A tyrosine on a loop of cytidine deaminase from Physalacriaceae lies against the third binding loop (CDR3) of a designed nanobody. The site runs from this aromatic ring across neighbouring loops to an arginine on a helix.

The target enzyme: MSLSSAERDNLIRAAFEAKDKAYSRYSHFPVGAALLAQDGAIVQGCSVDNVSYVDTICAERVAIVKAVSDGITNFRALAITSNLFSAISPCGLCRQVLHEFCDPHMPILLIPSDYPSSDVKETTLGGLFPS

The starting binder: QVQLVESGGGSVQAGGSLRLSCAASGRTSSLDAMAWFRQAPGKERENVAVIELILDSPYYAESVKGRFTISRDNAKNTVYLQMNSLKPEDTAVYYCAAGEDFYHYYTRPEGYDYWGQGTQVTVSS

Modelled complex:
């Protein structure tokens, strides 16, 4: 499933906006995510740290649980960004949660912090489980 | 369940190079990241470099950026730290660490489940 240029740009912008809202007191590693719903709505999520560390909720999971709580369960794309100059993949917990709701062919945009100086890495959800 | 064994430490003059190796064995398929930390006497253990194992994405502490390179030998479950242009402040015990599903805290010791025993690096001026 491909994205139009406008959809892609909007989704990337939304991921950066989400990152700016992250609660990163303990990790110092803000992450932003944006989901594109089937109907075109964008659902943002930011990472939310916790003092216990293990109770931290990643941006991808925040976006998914927010979307599902609003009745949105079908998604066309996901964008993720952080403060790293390199693309970074979802963690294992986030990959499991995404797998529950998202098609393995769904595009995932992994966005370096210095975008557009560095290119977006495009993959699929299935591509994040290499054998 | 995972064992990590470091090697390659030693003594070197300032400006020199060393290469550390960390071999992972056991149930390594669940690992998301491997990292190098270091601890100088009287100081807290600090992150040096991380490699995220899904995309092989590296991260470096600012103090080593441009001098150190983390890499992986996919076939051998081995991670390397190439340390160039070494300085006396790089003197520390270097630890290999590996973690499952915790990359969000990839620069913090709490993000890692498995640790090696450490290897000493000494840089003389």
């Amino acid at each position: 499933m491909s994205l139009s240029s406008a959809e892609r740009d909007n989704l990337i912008r939304a991921a950066f906006e989400a990152k700016d809202k992250a609660y990163s007191r303990y990790s110092h590693f803000p992450v932003g995510a944006a989901l594109l719903a089937q109907d075109g709505a964008i659902v943002q999520g930011c990472s939310v740290d916790n003092v216990s560390y293990v109770d931290t909720i990643c941006a991808e999971r925040v976006a998914i649980v927010k979307a599902v709580s609003d009745g949105i369960t079908n998604f066309r794309a996901l964008a993720i960004t952080s403060n790293l100059f390199s693309a970074i993949s979802p963690c294992g917990l986030c990959r499991q949660v995404l797998h529950e709701f998202c098609d393995p062919h769904m595009p995932i945009l992994l966005i370096p912090s210095d975008y557009p100086s560095s290119d977006v890495k495009e993959t699929t959800l299935g591509g994040l489980f290499p054998s | 369940q995972v064992q990590l064994v470091e090697s390659g430490g030693g003594s070197v003059q300032a400006g020199g190079s060393l290469r550390l190796s960390c071999a992972a064995s056991g149930r390594t398929s669940s690992l998301d990241a491997m990292a190098w930390f270091r601890q100088a006497p009287g100081k807290e253990r600090e992150n040096v470099a991380v490699i995220e194992l899904i995309l092989d994405s590296p991260y470096y502490a600012e103090s080593v950026k441009g001098r150190f390179t983390i890499s992986r030998d996919n076939a051998k479950n081995t991670v390397y730290l190439q340390m160039n242009s070494l300085k006396p402040e790089d003197t520390a015990v270097y630890y290999c660490a590996a973690g499952e599903d915790f990359y969000h805290y990839y620069t913090r010791p709490e993000g890692y489940d498995y640790w090696g025993q450490g290897t000493q690096v000494t840089v003389s001026s």

All structures and binding changes here are a computational model's predictions, and none is an experimental observation. Residues are numbered sequentially along each chain, without an antibody numbering scheme, and every change is in the binder.

What happens when D32E, L55D and Y105N are combined? In CDR1, D32 forms a salt bridge with target R95 and a hydrogen bond to the G92 backbone. L55 in CDR2 touches target S89 and K121, while Y105 in CDR3 lies among target Y26, S27 and Y53 and hydrogen-bonds to T56.

The mutant is a poorer predicted binder and cannot be placed reliably. Lost nonpolar surface may contribute, but no single change can be blamed.

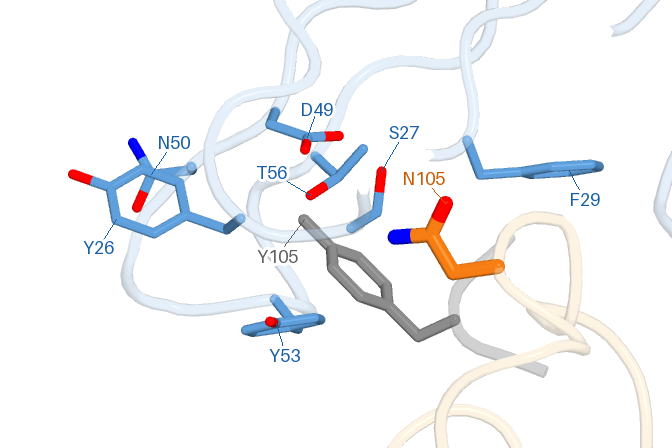
Y105N is shown near target Y26, Y53 and T56, with the old side chain gray, the new one orange and target residues blue. Only one of the repeated predictions is pictured each time, with dashes for its possible hydrogen bonds; the text goes by what most predictions agree on, which may be fewer bonds.

How does D32N fare alongside Y106L? The first removes the charge facing target R95, and the second replaces a CDR3 ring resting on target F29 and L84.

This pair scores below the starting design, with no dependable pose. Asparagine cannot form a salt bridge and leucine offers less surface than tyrosine, so either could be responsible.

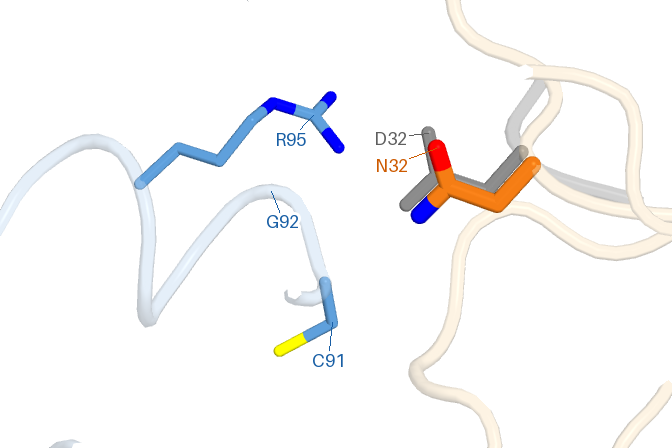
D32N appears beside target C91, G92 and R95.

What follows from I54P with E110D? Binder I54, in CDR2, sits against target S89, R95 and L128, and E110, in CDR3, touches target Y53.

The mutant comes out behind in the prediction, and its position is uncertain. Proline may distort CDR2, or the shorter acid may fall short of the target ring.

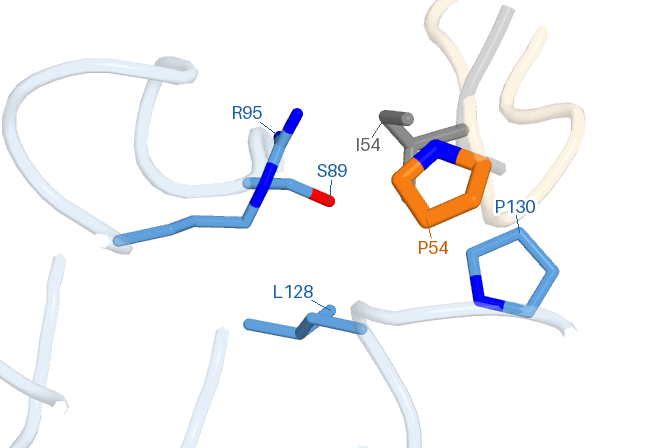
I54P is drawn with target S89, R95, L128 and P130.

What does L55I do alone? It rearranges the branching of the leucine that meets target S89 and K121.

Predicted binding stays about level, so the starting design is kept. Isoleucine touches target A87, I88, L110 and K121, a wider spread that brings no evident benefit here.

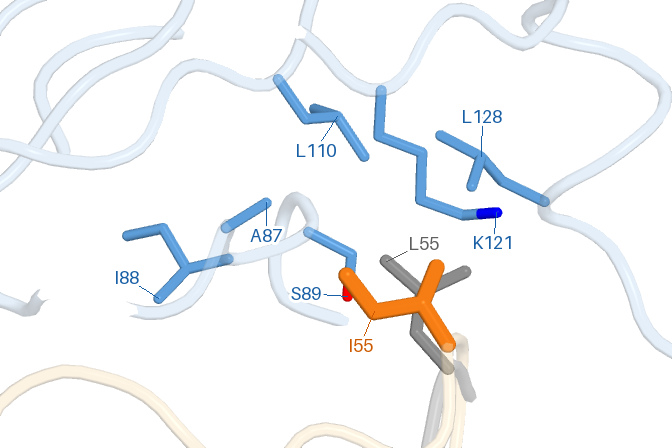
L55I sits among target A87, I88, S89, L110 and K121.

How does CDR2 respond to I54W, S57F and Y59E? I54 lies by target R95 and L128, S57 hydrogen-bonds to the backbone of target A87, and Y59 leans on target L84.

The modelled interface deteriorates, leaving no trustworthy pose. Crowding by the new rings, loss of the serine hydroxyl and a charge beside leucine are all plausible causes.

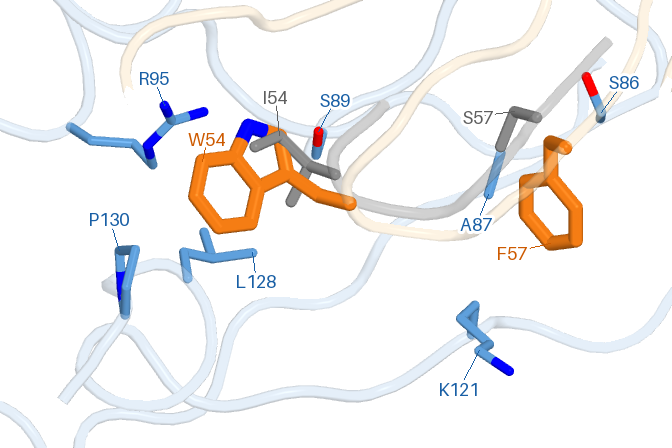
I54W and S57F are shown with target A87, S89, R95 and L128.

What about D32E with Y105H? The acid paired with target R95 grows longer, while the ring lying against target Y26, S27, Y53 and T56 becomes smaller.

The result scores below the starting design, and the model settles on no clear placement. Keeping a charge and a ring is apparently insufficient, perhaps because at least one position depends on exact reach.

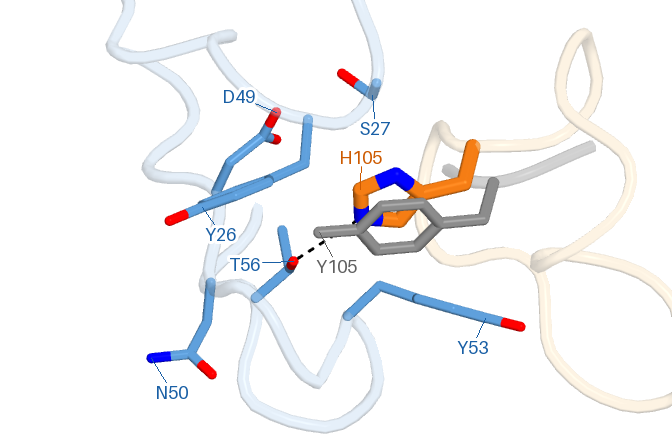
Y105H appears among target Y26, S27, Y53 and T56.

What is the effect of L55W, which puts a large ring where leucine meets target S89 and K121?

It gives a poorer predicted binder with unresolved contacts. Since isoleucine is tolerated here, the likely difficulty is tryptophan's bulk or flat shape.

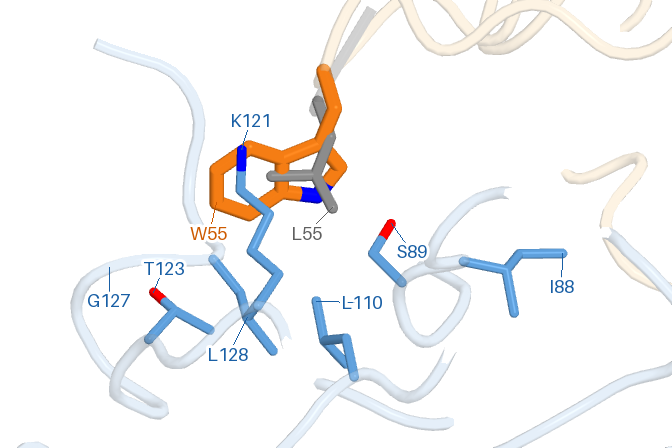
L55W is drawn near target I88, S89, L110 and K121.

How does R108L compare? This CDR3 arginine hydrogen-bonds to target Y53, the loop tyrosine.

The mutant comes out ahead in the prediction and becomes the best design so far. Leucine only grazes target Y26 and Y53. Elsewhere, binder H104 gains contact with target F29, and binder Y103 loses its hydrogen bond to target E60. The leucine's own contacts hardly explain the gain, but removing a long, charged side chain may let CDR3 settle differently.

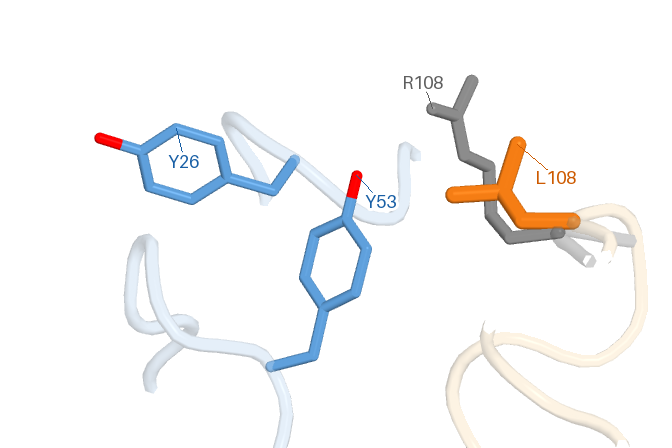
R108L is shown beside target Y26 and Y53.

With L108 in place, what do Y59V and L108P do? Y59 now touches target L84 and I88 and hydrogen-bonds to the A87 backbone, while L108 brushes target Y26 and Y53.

The pair scores far below the best design so far and yields no reliable pose. Valine may be too short to replace the ring, or proline may force an unsuitable turn in CDR3.

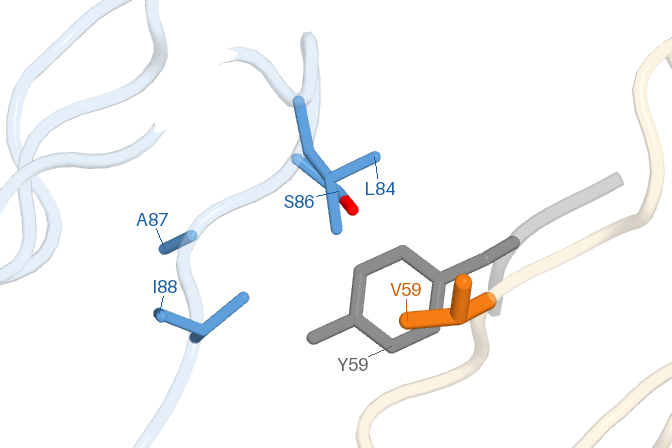
Y59V appears with target L84, S86, A87 and I88.

What comes of F102Y, Y106F and E110Y, all in CDR3? F102 lies against target T56, C58, C91 and L93, Y106 against target F29 and L84, and E110 against target Y53.

The modelled interface improves, and all three changes are carried forward. Y102 shifts to target I88, while F106 and Y110 keep their predecessors' partners. Binder Y103 loses contact with target C91 and a hydrogen bond to the S89 backbone. A ring may suit target Y53 better than an acid does, and phenylalanine may suit its nonpolar neighbours, but the contributions cannot be separated.

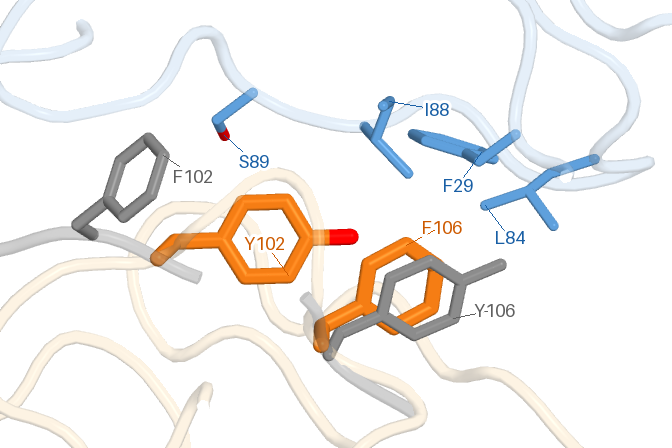
F102Y and Y106F are shown near target F29, L84 and I88, with the old binder laid onto the new pose.

Where do I54N and Y102S leave this design? Small polar residues replace the isoleucine on target S89 and L128 and the tyrosine on target I88.

The mutant is a much poorer predicted binder. N54 makes only glancing contact with target S89 and R95, and S102 finds no lasting partner. Binder D32 loses its salt bridge, and H104 loses its hydrogen bond to target S27 and its packing against F29. Binder Y103 and H104 reach target C58, and Y103 regains C91. Losing bulk at one or both positions seems to shift the wider interface.

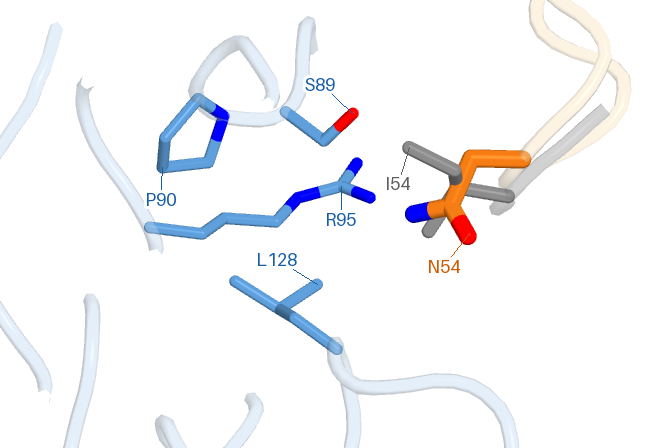
I54N is drawn with target S89, P90, R95 and L128.

What does H104R do by itself? The CDR3 histidine hydrogen-bonds to target S27, D49 and the F29 backbone, and rests against F29 and T56.

It comes out far behind in the prediction. Arginine forms a salt bridge with target E60 and touches F29, V31, T56 and C58, but the histidine's hydrogen bonds are gone. A compact ring that can both donate and accept such bonds probably fits this spot in a way that a new charge pair cannot replace.

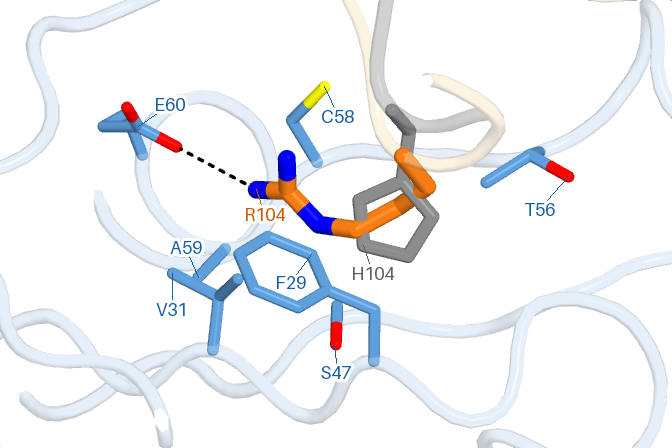
H104R appears among target F29, V31, T56, C58 and E60.

How does L55I fare when joined by Y59I? In the best design so far, L55 touches target S89 and Y59 touches target L84.

This mutant is a better predicted binder, and both changes stay. I55 spreads across target A87, I88, S89, L110 and K121, while I59 remains on L84. Closer nonpolar packing is a reasonable explanation. Because L55I alone makes little difference in the starting design, the gain could come from I59, from the pairing or from the altered CDR3 background.

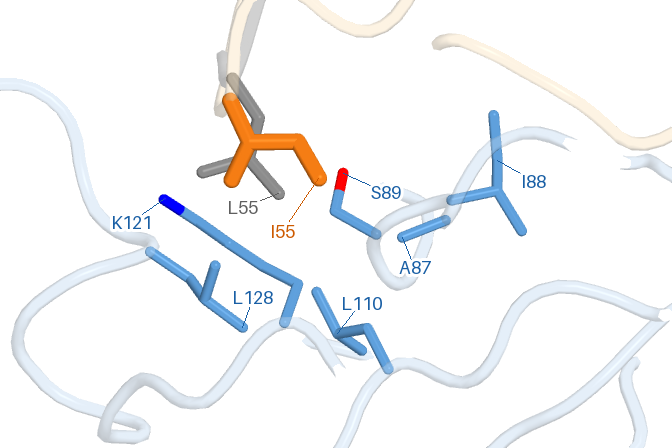
L55I is shown against target A87, I88, S89, L110 and K121.

What happens with I55T? It keeps the branched shape of the isoleucine nestled against target A87, I88 and L110, but shortens it and adds a hydroxyl.

The modelled interface deteriorates sharply, and no convincing pose remains. This largely nonpolar patch probably needs a full-sized aliphatic side chain and offers little to repay burying a hydroxyl.

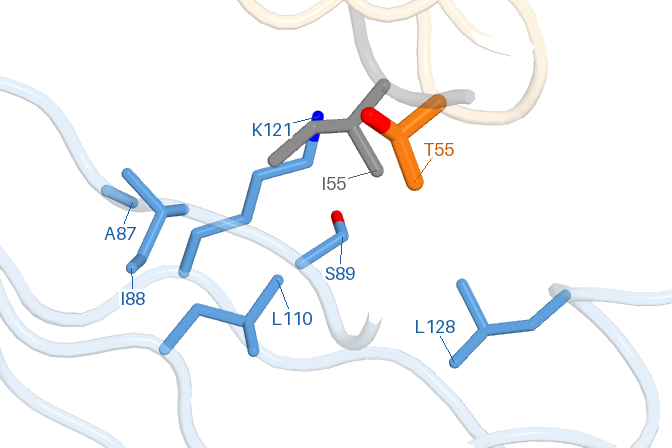
I55T is drawn beside target A87, I88, L110 and K121.

How do I54F, Y103F and Y110G compare? I54 touches target S89, R95 and L128, and Y103 touches target C91. Y110 lies on target Y53 and hydrogen-bonds to the backbone of target V54.

Together they score far below the best design so far, with the binder's placement in doubt. Glycine gives up an entire ring, although added bulk at 54 or the missing hydroxyl at 103 could also matter.

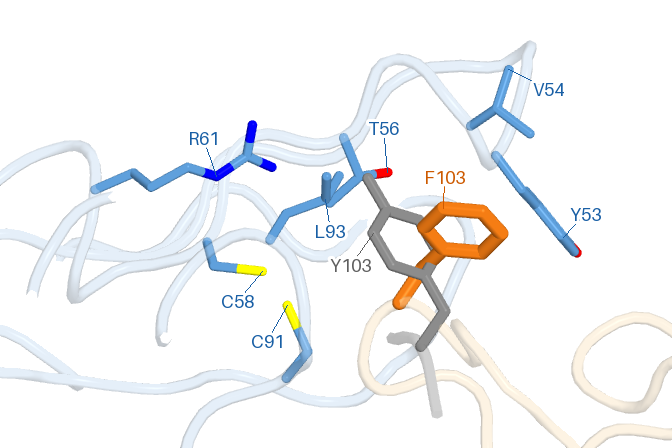
Y103F appears with target T56, C58, C91 and L93.

What is the result of Y105R with Y110W? Y105 sits among target Y26, S27 and Y53 and hydrogen-bonds to T56, while Y110 engages target Y53 and the V54 backbone.

The mutant falls far behind in the prediction. Each new side chain touches only target Y53, and binder H104 loses its hydrogen bonds to target S27 and D49 while gaining contact with C58. One or both tyrosines may help hold the histidine in position, besides making bonds of their own.

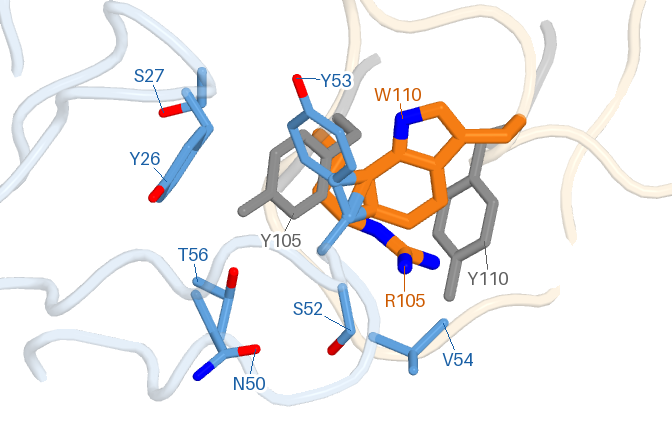
Y105R and Y110W are shown near target Y26, S27, Y53, V54 and T56.

The best design overall carries L55I, Y59I, F102Y, Y106F, R108L and E110Y. It is a far better predicted binder than the starting design, although the model is only moderately confident of its interface.

Its sequence: QVQLVESGGGSVQAGGSLRLSCAASGRTSSLDAMAWFRQAPGKERENVAVIELIIDSPIYAESVKGRFTISRDNAKNTVYLQMNSLKPEDTAVYYCAAGEDYYHYFTLPYGYDYWGQGTQVTVSS

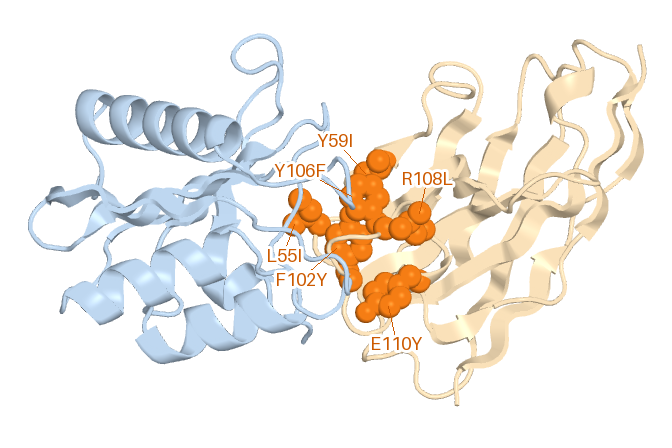
The whole final complex shows the target in pale blue, the binder in pale orange and the side chains that differ from the start as orange spheres.

Against this target, the predictions favor a CDR3 rich in rings with well-placed polar atoms. Binder H104 bonds to target S27, D49 and the F29 backbone, and arginine is a poor substitute. Binder Y105 and Y110 both meet target Y53 and make hydrogen bonds nearby, while F106 covers target F29 and L84, though the evidence for these comes from combined changes. At binder position 108, leucine is preferred to arginine.

In CDR2, the predictions favor medium-sized aliphatic side chains. The clearest case is position 55, where leucine or isoleucine fits and tryptophan or threonine fares worse. Isoleucine also serves at 54 and 59, alongside hydrogen bonds from binder E52 and S57 to target S89 and A87, and the CDR1 salt bridge from D32 to target R95. Less certainly, the combined changes argue against replacing D32, introducing proline at 54 or 108, or putting small polar or charged residues where the binder presents nonpolar surface.